Designing a small helical binder for a Pichia neddylation protein

A site that mixes greasy and charged surfaces poses a double problem: a binder must bury the hydrocarbon while leaving the charges with water or a suitable partner. Here the target is the defective in cullin neddylation protein from Pichia, or possibly one domain of it, and the binder is a 65-residue miniprotein with three helices.

Target sequence: MGKRKSGLEVTALTPPFYTSPIGSNAYNIPEEYEAILLDIYTRYTEEKPDIHLSDITKLLVDEIGIPENLVPKGDELTSWLIPGTDILDFEKWLYKGYFYLLLREHIDEVDMIWEDLWITLDPKIIEKGDLRSKRLYLTHINKLISVGKIDANSIGMLQTGGGGKVYVDFIDFFKLLGRIGAFS

Starting binder: MSRIEEYLERREERYSSSSSSGGSSALERGERIFERLERLGPSDDPLLNLLIAIARARREFFRRR

Modelled complex:
């Protein structure tokens, strides 16, 4: 009915663009972004009826403009497919592609905030180049709590912020900012 | 003069130009996010608390200028 199993898949991949995941799915994409995603999909399916796994990275880099160090890989990339196939799921293209359109649009302020975070944690880091590969571990979160003088549970912060990982990375950080409405 | 001043100058150079139709720079948009977070009190939401901790720690670090 409607979105078969949709609550589970959509909820697990809730876009980070609001403080609440309710209503976050392919049907809540603003018309401007939807039009861009449909134009890309249509052009890639002019000669063939489907887009395949091997094409997804090219779409993200060439059409959306995602830097290569931020493209999804491994299991995340295969999650874009119709299960059991190497064919891109159209609905997943809409909401996952929308995520990357917003990332591309806002990457500069996310970079700036991420850099401020890392210089706060390690003032010697100014000259270490691209910080997108940095990972925020529990020890870093404990230091932020101490310096910021906030009384909070660092383990809960990490579990939520890292999506179950033992660290928060740049993409996780972008998602966190989206959850507070930073990009709306 | 100081390392913080050097960092702030490089940040200004990198992020101060407008790149969107709104005319705002990445620097301005990023500073607005920090300002909003700095106004928030502690929460029972771990996600919000992580962002608040980041914003407060940053403010304490840059207060030393």
């Amino acid at each position: 009915m409607g979105k078969r199993k949709s609550g589970l898949e959509v909820t697990a991949l809730t876009p980070p663009f609001y403080t609440s995941p309710i209503g976050s799915n392919a049907y809540n994409i603003p018309e401007e972004y939807e039009a861009i995603l449909l134009d890309i999909y249509t052009r890639y399916t002019e000669e063939k009826p489907d887009i395949h796994l091997s094409d997804i990275t090219k779409l993200l880099v060439d059409e959306i403009g995602i830097p290569e160090n931020l493209v999804p890989k491994g299991d995340e990339l295969t999650s874009w497919l119709i299960p059991g196939t190497d064919i891109l799921d159209f609905e997943k293209w809409l909401y996952k592609g929308y995520f990357y359109l917003l990332l591309r649009e806002h990457i500069d302020e996310v970079d700036m905030i991420w850099e401020d975070l890392w210089i706060t944690l390690d003032p010697k880091i100014i000259e270490k180049g691209d910080l997108r590969s940095k990972r925020l571990y529990l020890t870093h979160i404990n230091k932020l709590i101490s310096v910021g003088k906030i009384d909070a549970n660092s383990i809960g912060m990490l579990q939520t912020g890292g999506g179950g990982k033992v660290y928060v990375d740049f993409i996780d950080f972008f998602k966190l900012l989206g959850r507070i409405g930073a990009f709306s | 003069m100081s390392r913080i001043e050097e960092y702030l100058e490089r940040r200004e150079e990198r992020y101060s130009s407008s790149s969107s139709s709104g005319g705002s720079s990445a620097l301005e948009r990023g500073e607005r996010i920090f300002e909003r977070l700095e106004r928030l009190g502690p929460s029972d939401d771990p996600l919000l608390n992580l962002l608040i901790a980041i914003a407060r720690a940053r403010r304490e670090f840059f207060r030393r200028r």

All structures and changes in binding described here are a computer model's predictions, not measurements. Each mutant is built on the running best and compared with it. Residues numbered above 65 belong to the target; lower numbers are the binder's unless stated otherwise.

1. Problem: What follows from Pro46 to Ala and Leu50 to Asn? In helix 3, Pro46 grazes Thr160, while Leu50 rests against Ile141 and Met157. Solution: The mutant ranks worse. Asn50 hydrogen-bonds to the target backbone but loses Ile141, probably a poor trade in greasy surroundings, though Ala46 may contribute.

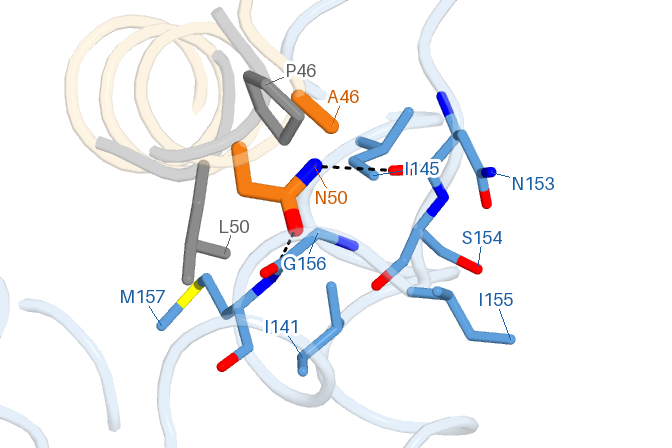
Leu50 to Asn and Pro46 to Ala near Ile141, Asn153 and Met157, with old side chains gray, new ones orange and target residues blue. In every panel, a dashed line is a polar contact in that particular model; the description keeps to bonds found in a majority of the models.

2. Problem: What do Ala26 to Ser and Ile52 to Ala do? Ala26, in helix 2, meets Asp108 and Glu109; Ile52, in helix 3, contacts Ile150. Solution: Predicted affinity decreases. The binder shifts, Ser26 keeps only Asp108, and Ala52 has no lasting contact. Lost packing at either position could be responsible.

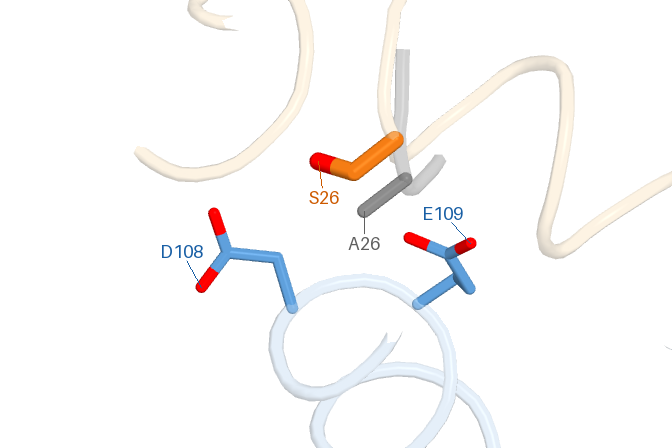
Ala26 to Ser beside Asp108 and Glu109.

3. Problem: How do Ala26 to Leu and Leu50 to Phe fare? The alanine lies against Asp108 and Glu109, the leucine against Ile141 and Met157. Solution: The pair is predicted to be severely damaging. No reliable binding arrangement emerges, so contacts cannot explain the result. Crowding at position 26 is one possibility.

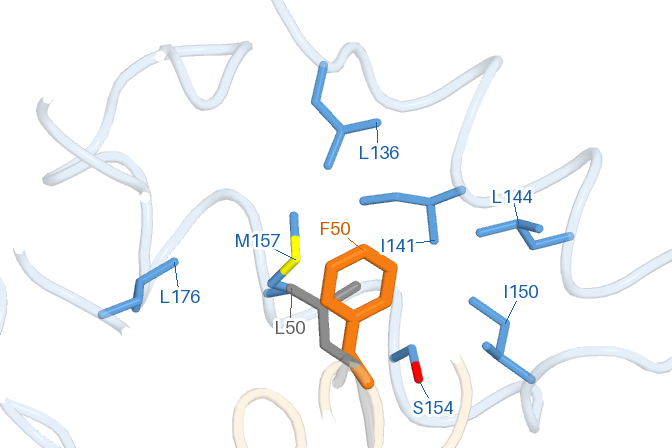
Leu50 to Phe among Leu136, Ile141, Met157 and Leu176.

4. Problem: What about Arg3 to Glu with Leu50 to Phe? Arg3, in helix 1, only brushes Ile126; Leu50 contacts Ile141 and Met157. Solution: These replacements are predicted to be neutral. Glu3 stays peripheral, while Phe50 additionally reaches Leu136, Leu144 and Leu176. The pocket apparently accepts the ring, which points to Leu26 as the previous mutant's trouble.

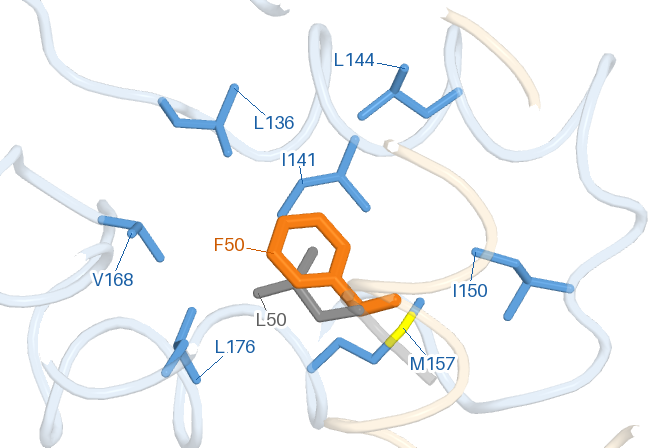
Leu50 to Phe with Leu136, Ile141, Leu144, Met157 and Leu176.

5. Problem: What comes of Tyr7 to Phe and Leu50 to Trp? Tyr7 hydrogen-bonds to the side chain and backbone of Asp116 and touches Ile119 and Ile126; Leu50 sits by Ile141 and Met157. Solution: Predicted affinity decreases sharply. Lacking the hydroxyl, Phe7 loses those hydrogen bonds. Trp50 extends to Val168 and Phe173 but may be too bulky, so either replacement could be costly.

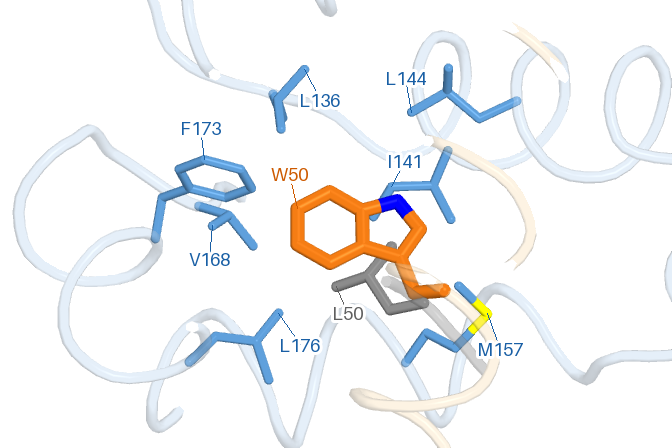
Leu50 to Trp amid Ile141, Met157, Val168 and Phe173.

6. Problem: How does the interface respond to Arg11 to Tyr and Leu37 to Tyr? Arg11 lies across Met112 and forms a salt bridge with Asp116; Leu37, in helix 2, touches Ile180. Solution: The mutant ranks far worse. Tyr37 retains Ile180, but Tyr11 disengages and the binder moves. Removing the positive partner of Asp116 plausibly unsettles helix 1.

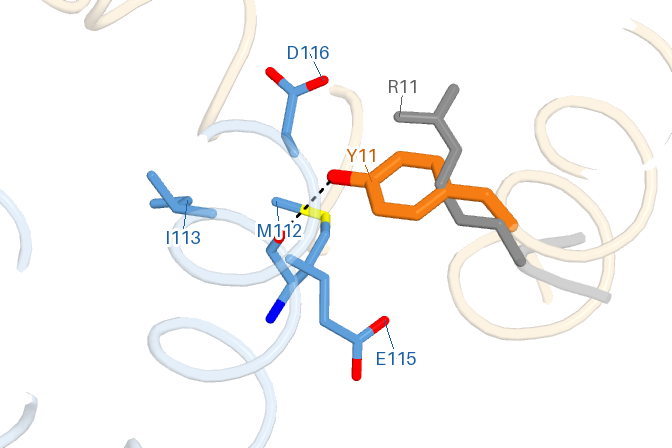
Arg11 to Tyr near Met112, Glu115 and Asp116.

7. Problem: What is the effect of Arg29 to Ile and Leu48 to Val? Arg29 makes a salt bridge with Glu109, and Leu48 skims Ile180. Solution: The pair is predicted to be tolerated, with no gain. Ile29 still touches Glu109, and Val48 remains marginal. The lost bridge may be dispensable, or offset by a new one between Asp45 and Arg179.

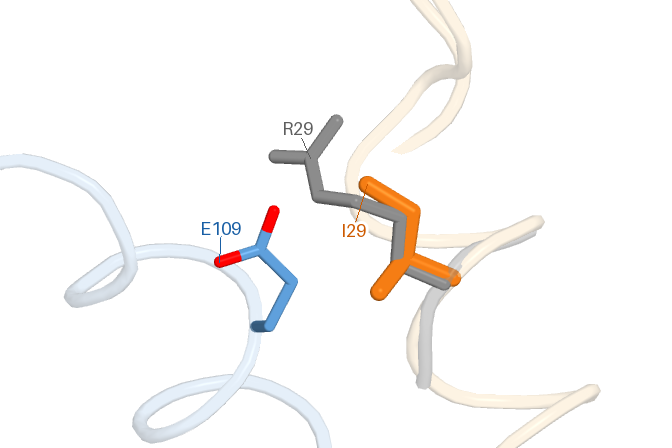
Arg29 to Ile next to Glu109.

8. Problem: Where do Arg10 to Lys and Ala53 to Tyr lead? Arg10 lightly touches Ile126, while Ala53, in helix 3, nestles against Leu144. Solution: This combination is expected to reduce affinity greatly. Lys10 makes no stable contact, and Tyr53 meets Ile150 instead of Leu144. The likelier cause is a large ring in a space suited to a methyl group.

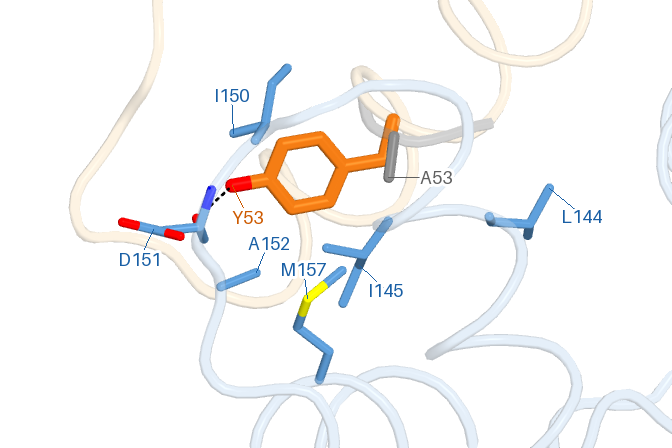
Ala53 to Tyr near Leu144, Ile145 and Ile150.

9. Problem: What happens with Tyr15 to Arg and Leu27 to Pro? Tyr15 covers Asp108, Asp111 and Met112 and hydrogen-bonds to Glu115; Leu27 contacts Met112. Solution: The mutant ranks worse. The binder repositions, leaving Arg15 faintly touching the target's Ile29 and Glu31. Losing the aromatic surface may matter, and proline may distort helix 2.

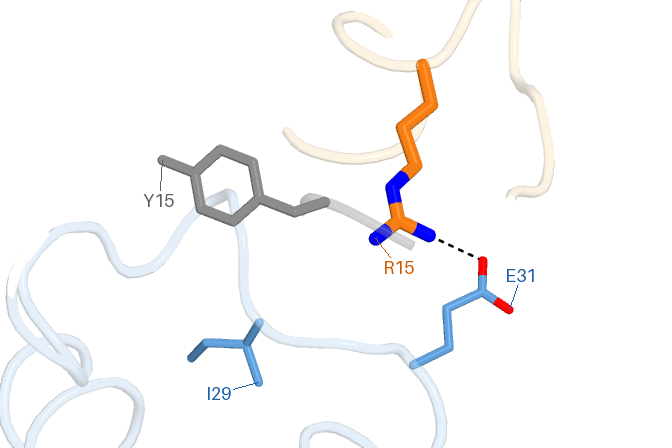
Tyr15 to Arg by the target's Ile29 and Glu31, with the old binder superimposed on the new pose.

10. Problem: What results from Arg14 to Gln and Ile54 to Ala? Arg14 pairs with Glu115, and Ile54 rests on Leu117 and Phe173. Solution: Predicted affinity is essentially unchanged. Gln14 lets go of the target, and Ala54 only grazes Leu117 and Leu144. The contacts do not explain why these losses cost so little.

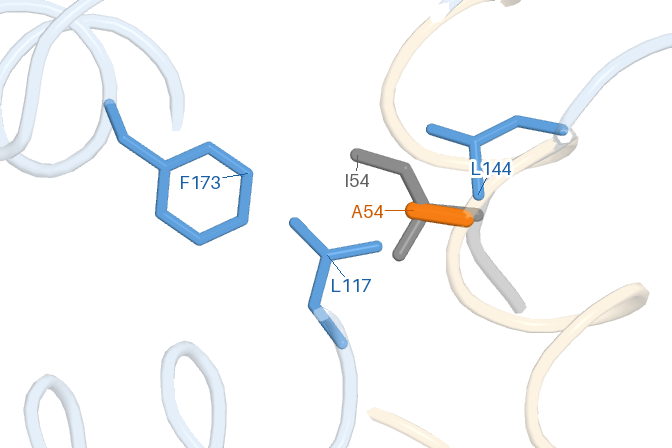
Ile54 to Ala with Leu117, Leu144 and Phe173.

11. Problem: How do Leu48 to Val and Ala57 to Phe compare? Leu48 brushes Ile180; Ala57 faces Leu144 and Val147. Solution: The mutant ranks about level with the running best. Val48 loses touch, while Phe57 adds Thr120, Leu121 and Lys143. There seems to be room for the ring, although contacts lost by Tyr7, Tyr15 and Ala26 may cancel any benefit.

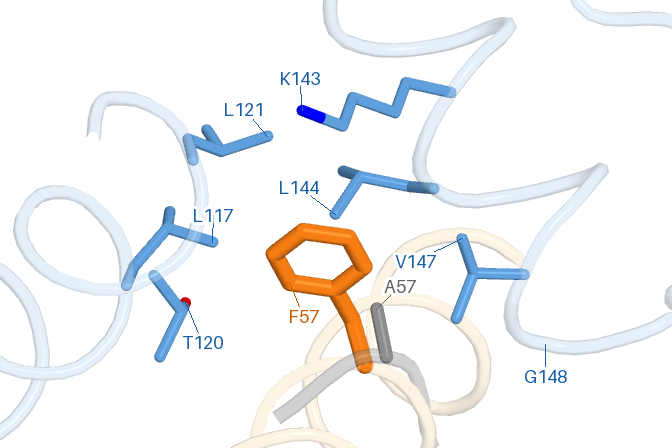
Ala57 to Phe among Thr120, Leu121, Lys143, Leu144 and Val147.

12. Problem: What do Arg29 to His and Glu60 to Asp bring? Arg29 bridges to Glu109, and Glu60 leans on Val147. Solution: The pair is predicted to be deleterious. Asp60 keeps Val147, but His29 leaves Glu109 for the backbone of Gly181. Since mutant 7 tolerates losing the salt bridge, this rearrangement or the shorter Asp60 is a likelier cause.

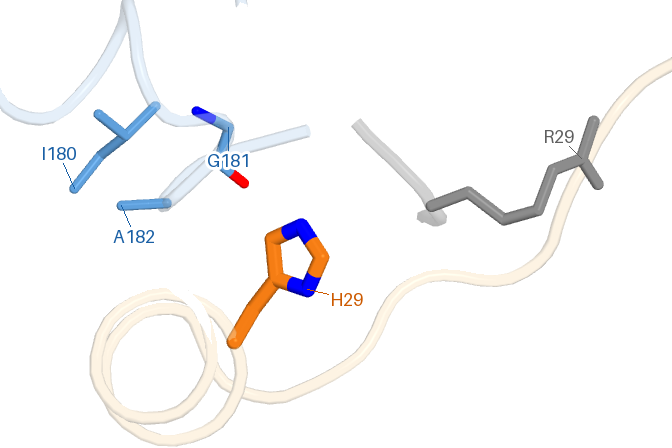
Arg29 to His near Ile180, Gly181 and Ala182, with the old binder overlaid on the new pose.

13. Problem: What follows Asn49 to Phe and Leu51 to Val? Asn49 touches Ile150 and Ala152; Leu51 sits among Phe173, Leu176, Leu177 and Ile180. Solution: Predicted affinity decreases. Phe49 adds Met157, but Val51 no longer reaches Phe173 or Leu177. The shorter side chain probably leaves this hydrophobic pocket underfilled.

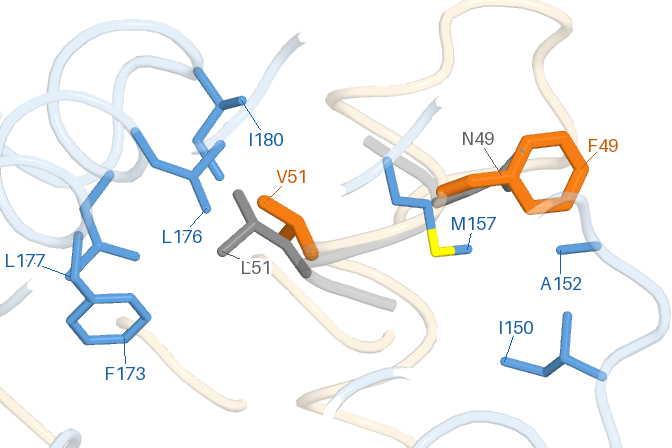
Leu51 to Val and Asn49 to Phe with Ile150, Met157, Phe173 and Leu177.

14. Problem: What of Arg10 to Asn and Arg11 to Lys? Arg10 skims Ile126, while Arg11 contacts Met112 and pairs with Asp116. Solution: The replacements are predicted to be neutral. Asn10 drifts out of contact, but Lys11 preserves both the packing and the salt bridge. Together with mutant 6, this suggests that position 11 needs a long, positive side chain.

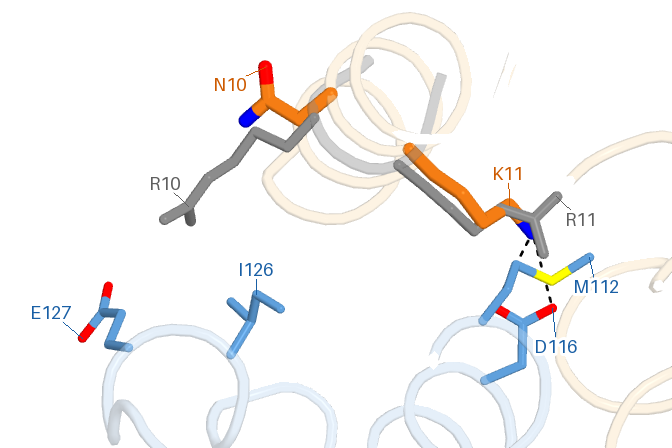
Arg11 to Lys and Arg10 to Asn near Met112, Asp116 and Ile126.

15. Problem: How do Ser19 to Asp and Phe62 to Trp fare? Ser19, in a loop, just reaches Asp108; Phe62, late in helix 3, lies against Asp116. Solution: The pair is expected to reduce affinity. Asp19 has no lasting contact, and Trp62 only brushes Asp116. An added acid near an acidic surface, or a poorly seated ring, could explain it.

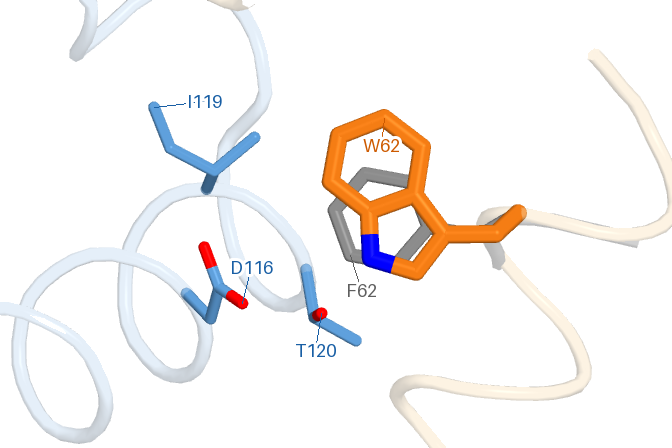
Phe62 to Trp beside Asp116, Ile119 and Thr120.

16. Problem: What comes of Arg58 to Lys and Phe62 to Leu? Both original residues contact Asp116, Arg58 through a salt bridge. Solution: The mutant ranks worse. Lys58 keeps the bridge, but Leu62 disengages, and Tyr15 loses packing too. Both mutants at position 62 are consistent with a preference for phenylalanine, though neither isolates it.

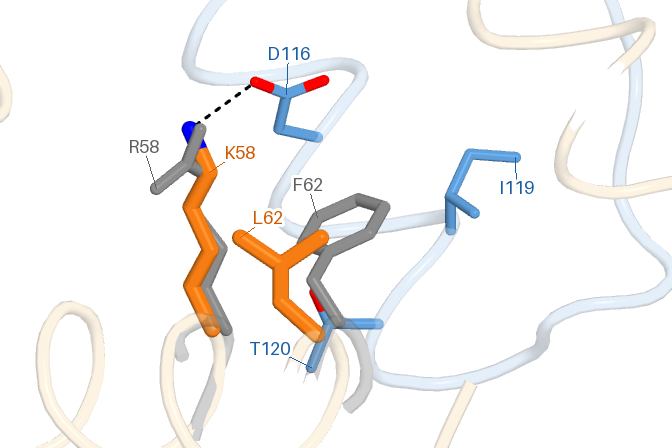
Arg58 to Lys and Phe62 to Leu by Asp116, Ile119 and Thr120.

17. Problem: What do Leu47 to Asp and Leu50 to Phe do? Leu47, early in helix 3, touches Thr160, Leu176 and Arg179; Leu50 contacts Ile141 and Met157. Solution: Predicted affinity increases, and this mutant becomes the running best. Asp47 hydrogen-bonds to Thr160 and forms a salt bridge with Arg179, while Phe50 adds Leu136, Val168 and Leu176. Because Phe50 brings no gain in mutant 4, matching the pocket's polar rim probably helps, perhaps in concert with the ring.

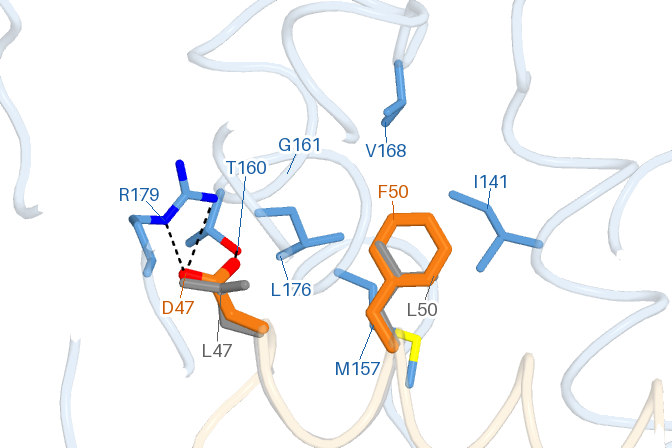
Leu47 to Asp and Leu50 to Phe with Ile141, Met157, Thr160, Leu176 and Arg179.

18. Problem: What is the effect of Ser21 to Arg and Phe61 to Val? Ser21, in a loop, has no stable target contact; Phe61 touches Ile119, Thr120 and Pro123. Solution: The pair is predicted to be advantageous and is carried forward. Arg21 rests against Glu105, and Val61 keeps only Thr120. Arg3 and Ile4 now reach Pro123, so the smaller valine may let helix 1 settle closer. Arginine may also suit the acidic surface; the two effects cannot be separated.

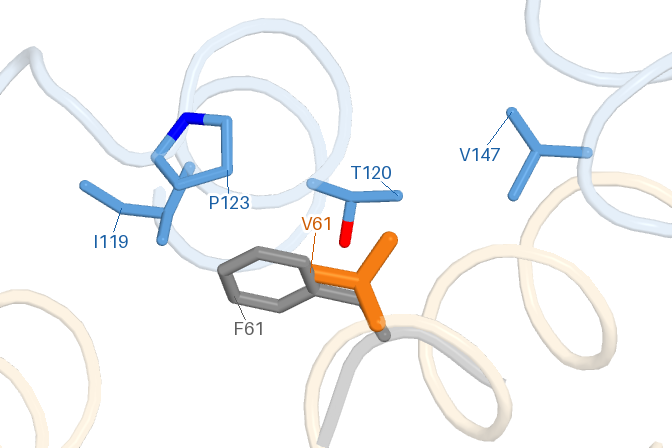
Phe61 to Val near Ile119, Thr120, Pro123 and Val147.

The best design overall carries Ser21 to Arg, Leu47 to Asp, Leu50 to Phe and Phe61 to Val. It ranks far better than the starting binder, and its interface is predicted with confidence.

Final binder: MSRIEEYLERREERYSSSSSRGGSSALERGERIFERLERLGPSDDPDLNFLIAIARARREVFRRR

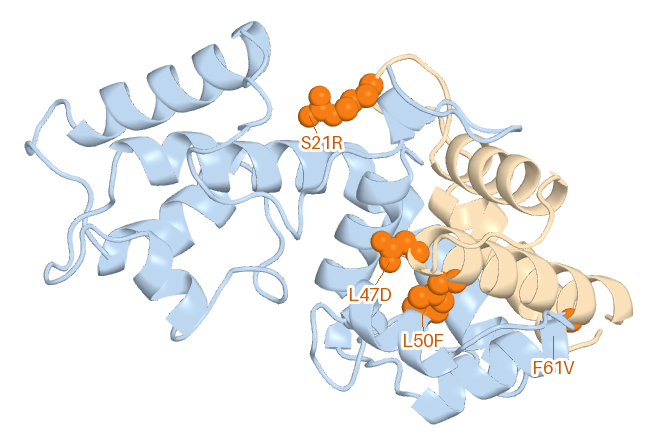
The final complex, with the target pale blue, the binder pale orange and the replaced side chains as orange spheres.

So what does this target want? Along helix 3, the predictions favor hydrophobic residues of the proper size: Phe50 against Ile141, Met157 and Leu176, and Leu51 reaching Phe173 and Leu177, with Asp47 meeting Thr160 and Arg179 at the rim. Around Asp116, they favor the hydroxyl of Tyr7, positive side chains at 11 and 58, and the ring of Phe62, with Tyr15 covering nearby Met112 and Glu115. At the edges, they favor Arg21 together with a compact Val61.

Since the replacements come in pairs, individual preferences remain inferences. The predictions argue against bulk at 26 and 53, asparagine or tryptophan at 50, shortening Leu51, and removing the polar partners of Asp116. Positions 14, 48, 54 and 57 appear more forgiving, and extra contacts alone do not guarantee higher predicted affinity.